The target is UPF0102 protein ED559_09600, from Phycisphaerales.

Target sequence: MLRFLAKDSSVGARGERTAARWLKKQGYRVMGRNVRVGVGEADIVCLAPDKKTIVIVEVKARIALKQDGPRPERNVGCRKQQKLRSVARSVARKLDLEDRPLRIDVVGIEFIENQRKPVVRHHPSAVSG

Starting minibinder sequence: MTERERNLRDAERFFRNFVFMAEIWLKAVEDGDADEEEVEESREFALRALRRFRRALERFLAS

Computed backbone of the complex, before any changes:
Amino acid sequence: MLRFLAKDSSVGARGERTAARWLKKQGYRVMGRNVRVGVGEADIVCLAPDKKTIVIVEVKARIALKQDGPRPERNVGCRKQQKLRSVARSVARKLDLEDRPLRIDVVGIEFIENQRKPVVRHHPSAVSG
Amino acid sequence: MTERERNLRDAERFFRNFVFMAEIWLKAVEDGDADEEEVEESREFALRALRRFRRALERFLAS
């Protein structure tokens, strides 16, 4: 069953769960995962530890043998960034929190074979604008 | 715009926010992918939105 769960959950879904749990440990309040709005979807929506800033988090996850390969979070391209900005503005409106600071972060997750803890890299404000 | 009209617009806005938060909570419950803490947090956000909507509706009805 682990084989089936890994395939059904995908690396991306596992990464999103991992990122949400990690963010909670850092003091974030996770409001939801896979939050849909008309223009797209946010992987994670949370409130930053300052209790003011709305944070949209894009999660990039990969399985690796060891931690010396390319980081999964390196490839957020221009079109994806524009989409994330549109999603973030729509989420802030639906939360009725448009007067709050809005931030878009990227979290990279690497699941290393034979290690229980993944490598997590958090890039605050990775998408500007 | 009158106070009553403004109060109605506020109630409508807060209702839409409640629906949005309730759908996030429902997704967490239905998908089975969220842990117990995640379900509880999304529920609390939805309940807060519901209370805010109820207060706005009460202001409208009183105006």

All structures and effects described here come from a structural model and remain unverified predictions.

The first mutant changes binder Lys27 to Val and Arg48 to Glu. Lys27 rests against target Asn34, while Arg48 lies near the like-charged target Arg29. It seems from the prediction that this pair is unfavorable to binding. Neither new side chain holds a contact, and binder Arg52 loses its salt bridge to target Asp96. Relieving a repulsion may not make up for these losses. The starting design remains the incumbent, the best design so far.

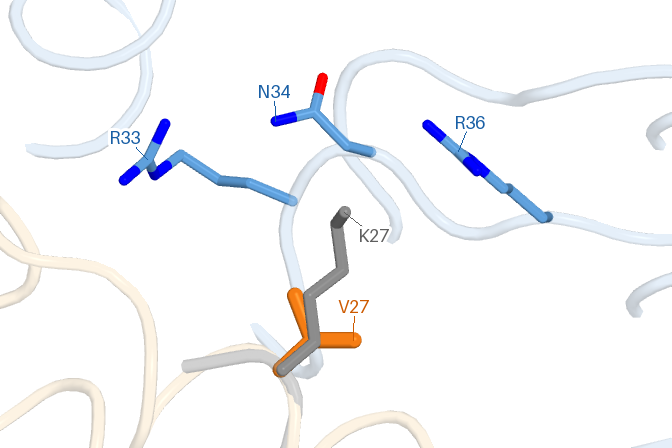
Binder Lys27 to Val near target Arg33, Asn34 and Arg36, with the old side chain gray, the new one orange and target residues blue. Only one of the repeated predictions is pictured each time, with dashes for its possible hydrogen bonds; some don't hold up in repeat predictions, and the text doesn't count them.

Next come Asp35 to Glu in the binder's loop and Phe45 to Leu in its second helix. Asp35 forms salt bridges with target Arg21 and Lys24, and Phe45 lies against target Arg29 and Met31. For this mutant, predicted association is strongly disfavored relative to the incumbent. Glu35 keeps only Lys24, and Leu45 only Met31. Both substitutions look conservative, but a longer acid or a smaller hydrophobe may fit less well.

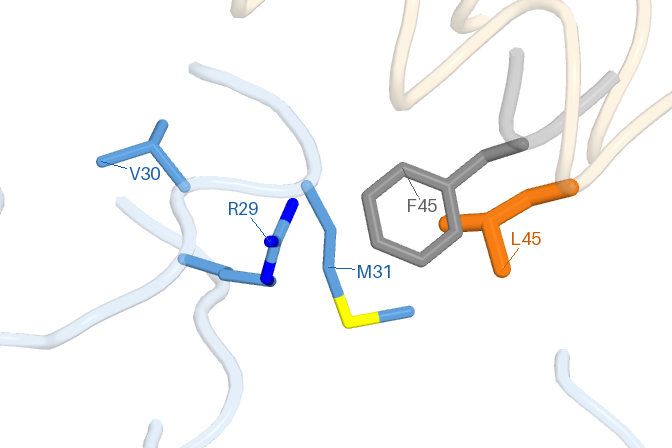
Binder Phe45 to Leu beside target Arg29, Val30 and Met31.

Binder Arg13 to Lys is paired with Asp35 to Ala. Arg13, in the first helix, leans on target Asp96 and forms a salt bridge with it, while Asp35 pairs with target Arg21 and Lys24. The computed verdict is reduced binding. Lys13 preserves the contacts with Asp96, but Ala35 holds none. The missing loop charge is the likelier cause, though it is not tested alone.

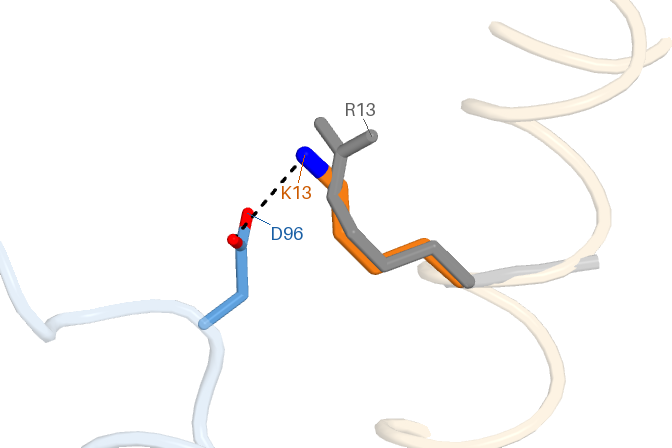
Binder Arg13 to Lys beside target Asp96.

The next substitution is Phe14 to Lys, at a first-helix position that only grazes target Asp96. According to the prediction, this mutant binds about as well as the incumbent. Lys14 gains a salt bridge to Asp96 while binder Arg52 loses its own, so one partner may simply replace another. The substitution is not kept.

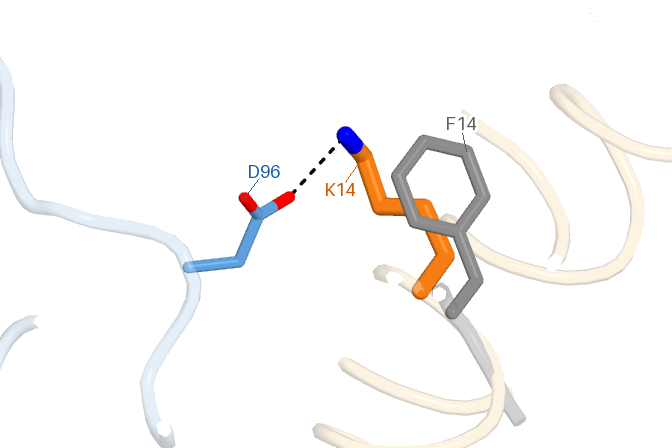
Binder Phe14 to Lys beside target Asp96.

Binder Arg13 to Leu and Met21 to Asn alter the residues that pair with target Asp96 and rest on target Leu95, respectively. This mutant is expected to show much weaker binding than the incumbent. The model cannot place it on the target with confidence, so there are no reliable contacts to explain the result.

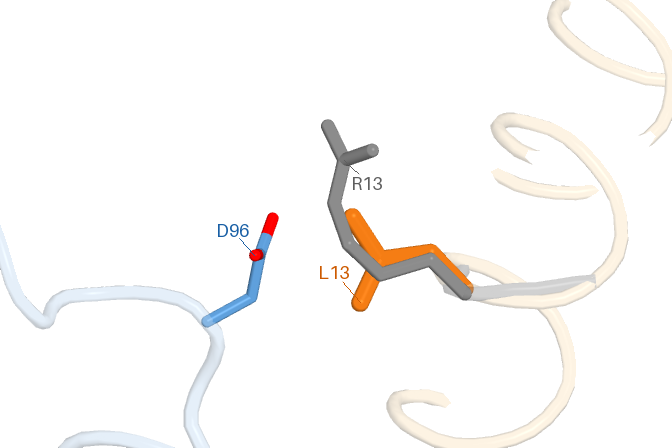
Binder Arg13 to Leu near target Asp96, with the mutant laid onto the earlier design's pose.

Now binder Lys27 to Arg is combined with Glu41 to Thr. Lys27 touches target Asn34, and Glu41, in the second helix, forms a salt bridge with target Arg29. It seems that these substitutions, placed in the incumbent, are favorable to predicted binding. Arg27 hydrogen-bonds to the backbone of Asn34, despite lying near the positive target Arg36. Thr41 hydrogen-bonds to Arg29 and nestles against the target strand at Arg29, Val30 and Met31. Its hydroxyl and methyl groups plausibly suit a surface that is both polar and greasy, although the credit cannot be divided between the substitutions. Both are carried forward in the new incumbent.

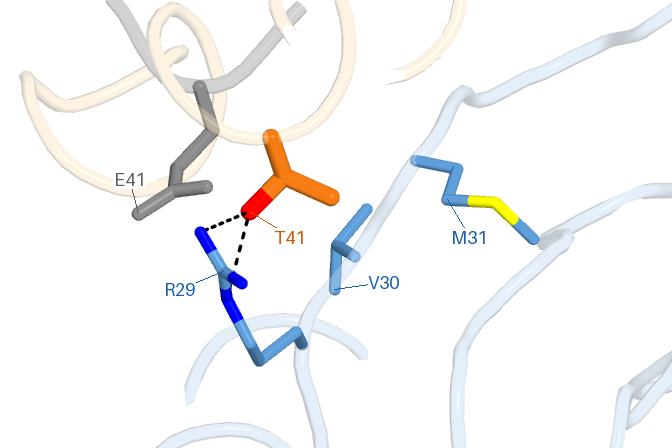
Binder Glu41 to Thr against target Arg29, Val30 and Met31.

The following mutant changes binder Asn17 to Arg and Arg27 to Ser. Asn17, in the first helix, rests on target Lys94, and Arg27 bonds to the backbone of target Asn34. Here the modelled association is strongly disfavored relative to the incumbent. The binder's Arg17 touches target Leu95 and bonds to its backbone, but Ser27 holds no contact, and binder Phe45 slips off target Leu97. Serine is probably too short to reach, and arginine may be an awkward fit at position 17.

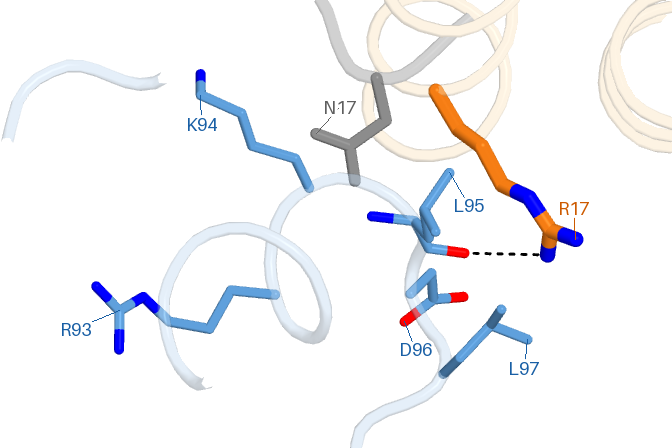
Binder Asn17 to Arg beside target Arg93, Lys94, Leu95, Asp96 and Leu97.

Binder Thr41 to Ser comes with Arg48 to Glu. Thr41 sits on the target strand from Arg29 to Met31, and in this incumbent Arg48 hydrogen-bonds to the backbone of target Leu95 and Asp96. The predicted verdict is reduced binding. Ser41 bonds to the backbone of target Val30 but loses threonine's packing, while Glu48 turns to a salt bridge with Arg29. These new polar contacts apparently cannot replace what the methyl group and the arginine provide.

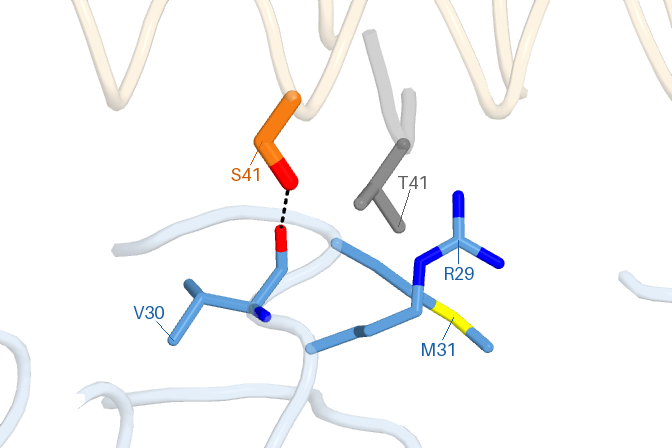
Binder Thr41 to Ser beside target Arg29, Val30 and Met31.

Met21 to Gln changes a first-helix residue that by now only brushes target Leu95. According to the prediction, this mutant binds better than the incumbent. Gln21 settles against Leu95 and hydrogen-bonds to the backbone of target Lys94. Binder Asn17 also gains hydrogen bonds to target Asp96 and the backbone of target Arg93, although binder Arg52 gives up its salt bridge.

A helix end typically leaves backbone carbonyls exposed, and glutamine likely suits this one because it combines methionine's reach with a hydrogen-bond donor. Asparagine, tried here earlier alongside another substitution, has the amide but less reach. Gln21 joins the incumbent.

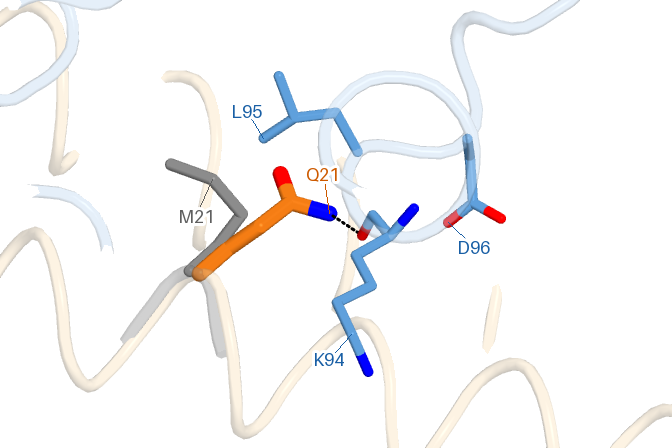
Binder Met21 to Gln beside target Lys94, Leu95 and Asp96.

Binder Asn17 to Arg is now tried with Ile24 to Val. Asn17 engages target Arg93, Lys94 and Asp96, and Ile24, in the first helix, rests on target Val35. The mutant is expected to show weaker binding than the incumbent. The binder's Arg17 keeps the same partners and forms a salt bridge with Asp96, whereas Val24 only skims target Met31, Gly32 and Val35. Looser hydrophobic packing is a plausible cause, but a cost from the arginine cannot be excluded.

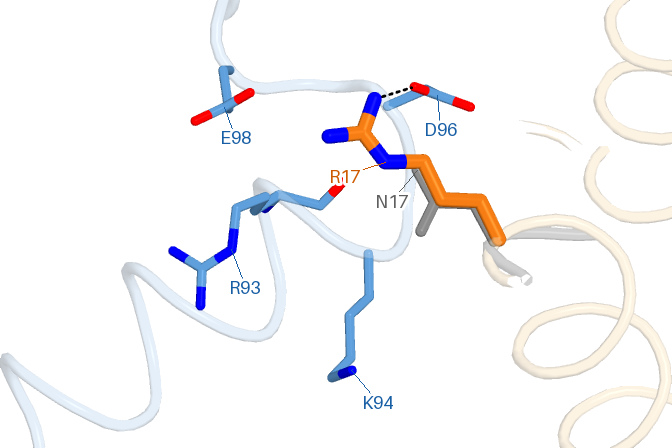
Binder Asn17 to Arg among target Arg93, Lys94, Asp96 and Glu98.

Arg52 to Glu reverses the charge of a second-helix residue lying against target Asp96. It seems from the model that this substitution is highly unfavorable to binding. Glu52 puts a negative charge next to Asp96, and binder Asn17 loses its hydrogen bonds to target Arg93 and Asp96. Repulsion probably unsettles the surrounding network, so charge can matter even where there is no salt bridge to break.

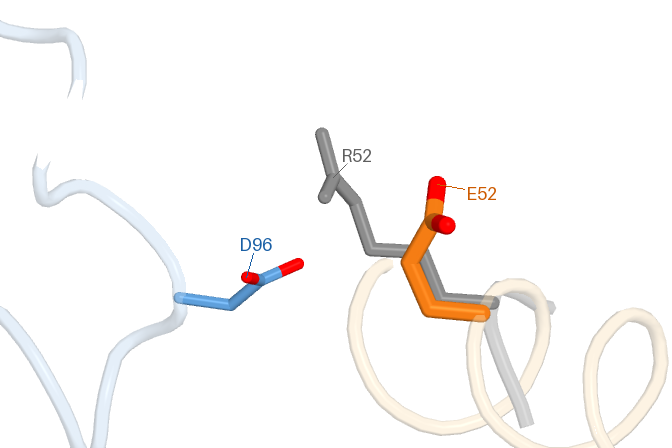
Binder Arg52 to Glu beside target Asp96.

The next mutant carries binder Arg13 to Phe and Glu38 to Lys. Arg13 now makes only slight contact with target Asp96. Glu38, in the second helix, lies against target Lys24 and Val30 and forms salt bridges with Lys24 and target Arg33. For this mutant, computed association is strongly disfavored relative to the incumbent. The binder adopts a different pose, with Phe13 on target Met31, Val35, Val45 and Leu95, and Lys38 without a lasting partner. Reversing the charge beside a basic patch may dislodge the original pose, or the new ring may draw the binder elsewhere.

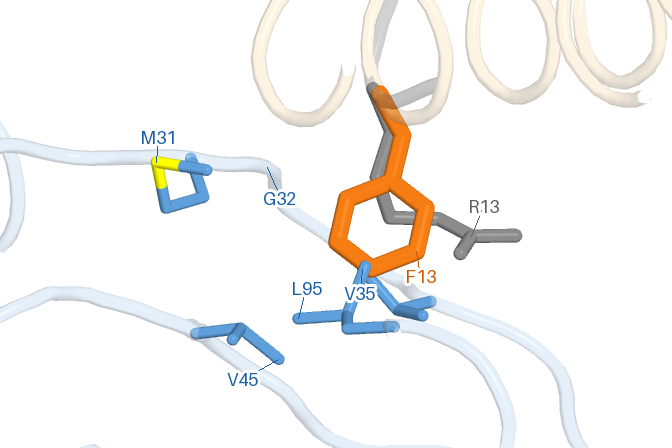
Binder Arg13 to Phe among target Met31, Gly32, Val35, Val45 and Leu95, with the old binder laid onto the new pose.

Binder Arg48 to Leu replaces the side chain that hydrogen-bonds to the backbone of target Leu95 and Asp96. The modelled verdict is greatly reduced binding. Leu48 makes no lasting contact, and binder Asn17 loses its hydrogen bonds and its packing on target Lys94. Leucine's side chain cannot donate hydrogen bonds, and the loss appears to spread to the other helix.

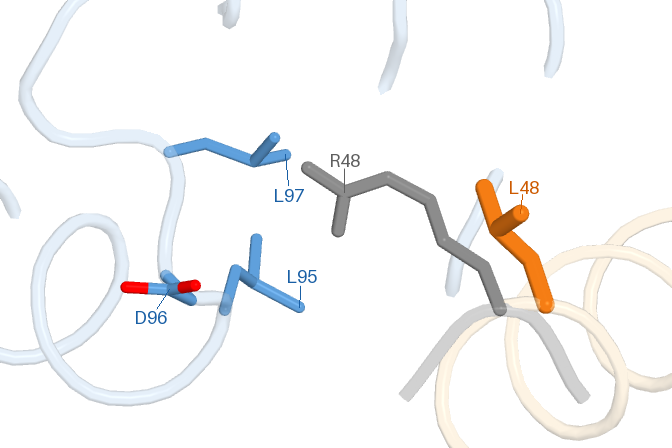
Binder Arg48 to Leu near target Leu95, Asp96 and Leu97.

Binder Arg48 to Lys keeps the positive charge at the position facing that same backbone. According to the prediction, this mutant binds far worse than the incumbent. Lys48 also holds no contact, and binder Asn17 again loses its hold on target Arg93 and Lys94. Charge alone appears insufficient. The site probably needs arginine's long reach and flat guanidinium group, which can donate to neighboring carbonyls at once.

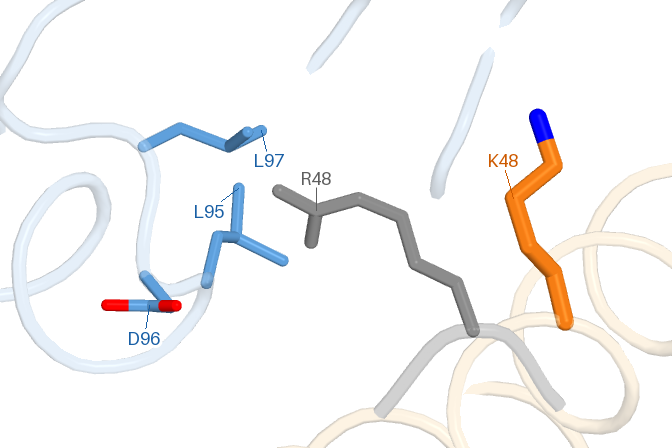
Binder Arg48 to Lys near target Leu95, Asp96 and Leu97.

Binder Ile24 to Val is next combined with Glu38 to Tyr. Ile24 touches target Val35, and Glu38 pairs with target Lys24 and Arg33. This mutant is expected to show much weaker binding than the incumbent. Val24 loses Val35. Tyr38 lies along target Val30, Gly32 and Arg33 and bonds to the backbone of Arg33, but it cannot form the salt bridges. Added surface contact may be a poor trade for the charge, though the valine could share the blame.

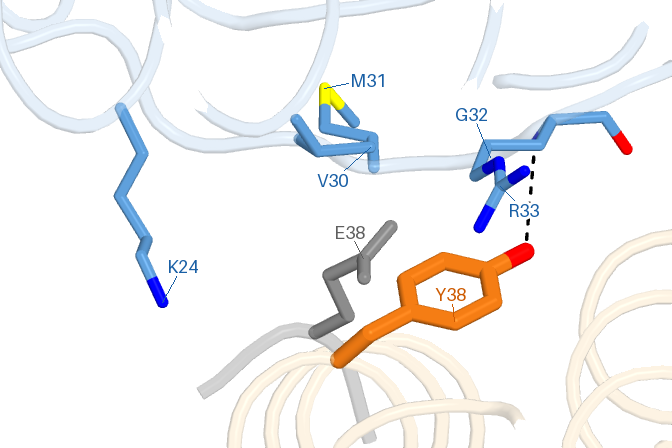
Binder Glu38 to Tyr beside target Lys24, Val30, Met31, Gly32 and Arg33.

Asp33 to Lys alters the binder's loop. Asp33 rests on target Arg17, forms a salt bridge with it, and hydrogen-bonds through its own backbone to target Arg33. It seems that this substitution is unfavorable to predicted binding. Lys33 loses target Arg17 and only grazes target Arg33, and binder Asn17 loses contacts farther away. A positive side chain is probably unwelcome between these arginines.

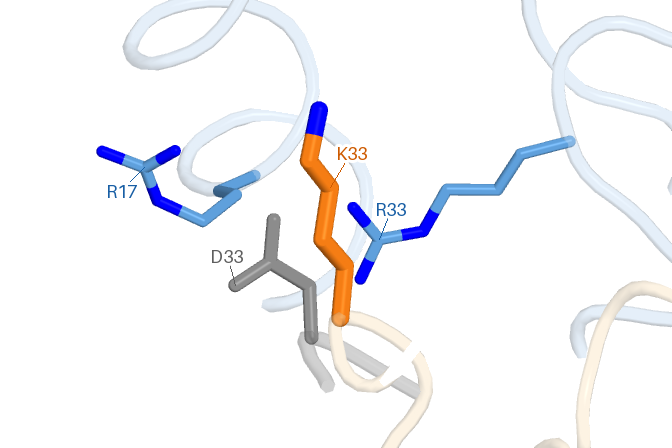
Binder Asp33 to Lys near target Arg17 and Arg33.

Binder Phe20 to Leu is paired with Arg52 to Glu. Phe20, in the first helix, fits against target Val35, Val37, Lys94 and Leu95, while Arg52 touches target Asp96. For this mutant, predicted association is strongly disfavored relative to the incumbent, and the model finds no dependable placement. Shrinking the aromatic side chain may contribute, but Glu52 alone already brings a large predicted loss, so the effect of Leu20 is unresolved.

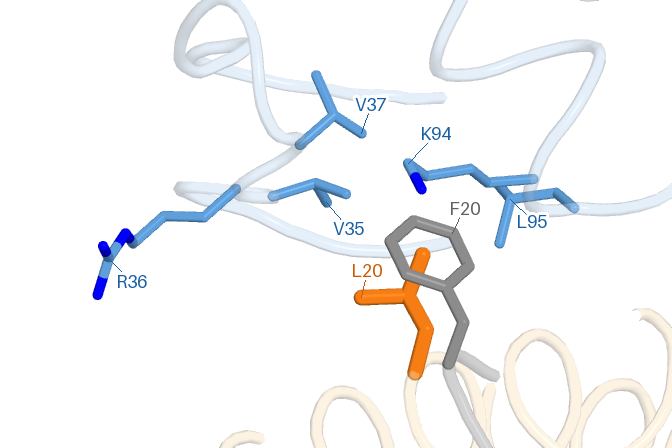
Binder Phe20 to Leu among target Val35, Arg36, Val37, Lys94 and Leu95.

The best design overall carries Met21 to Gln, Lys27 to Arg and Glu41 to Thr. It is predicted to bind far better than the starting design, and its interface is modelled with confidence.

Final sequence: MTERERNLRDAERFFRNFVFQAEIWLRAVEDGDADEEEVETSREFALRALRRFRRALERFLAS

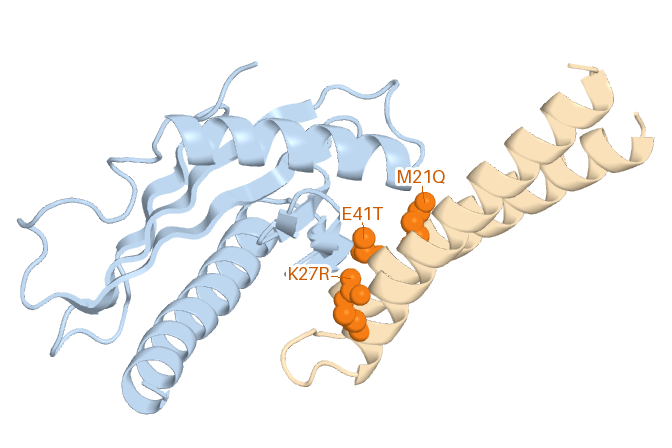
The final complex, with the target pale blue, the binder pale orange and the side chains that differ from the start as orange spheres.

Against this target, the predictions favor hydrogen-bond donors around the helix end and loop from target Arg93 to Asp96. Binder Gln21 and Arg48 have the clearest support, with Asn17 completing the network and Arg52 lying against Asp96. Neither lysine nor leucine stands in for Arg48, and an acid at position 52 is best avoided.

The target's nonpolar surface is covered by binder Phe20 and Ile24 around target Val35, and by binder Phe45 on target Met31 and Leu97. Smaller side chains at these positions fare worse in the model, though always alongside another substitution. The compact, partly polar Thr41 suits the strand from target Arg29 to Met31. Its companion Arg27 holds no steady contact in the final model, so its role is less certain.

Finally, the predictions favor acids facing the target's basic residues: binder Asp33 for target Arg17, Asp35 for target Lys24, Glu38 for target Lys24 and Arg33, and Glu44 for target Arg29. They argue against reversing the charge at position 33 and, less directly, against removing it at 35 or 38. An added salt bridge, as at binder position 14, need not improve predicted binding when another is lost in exchange.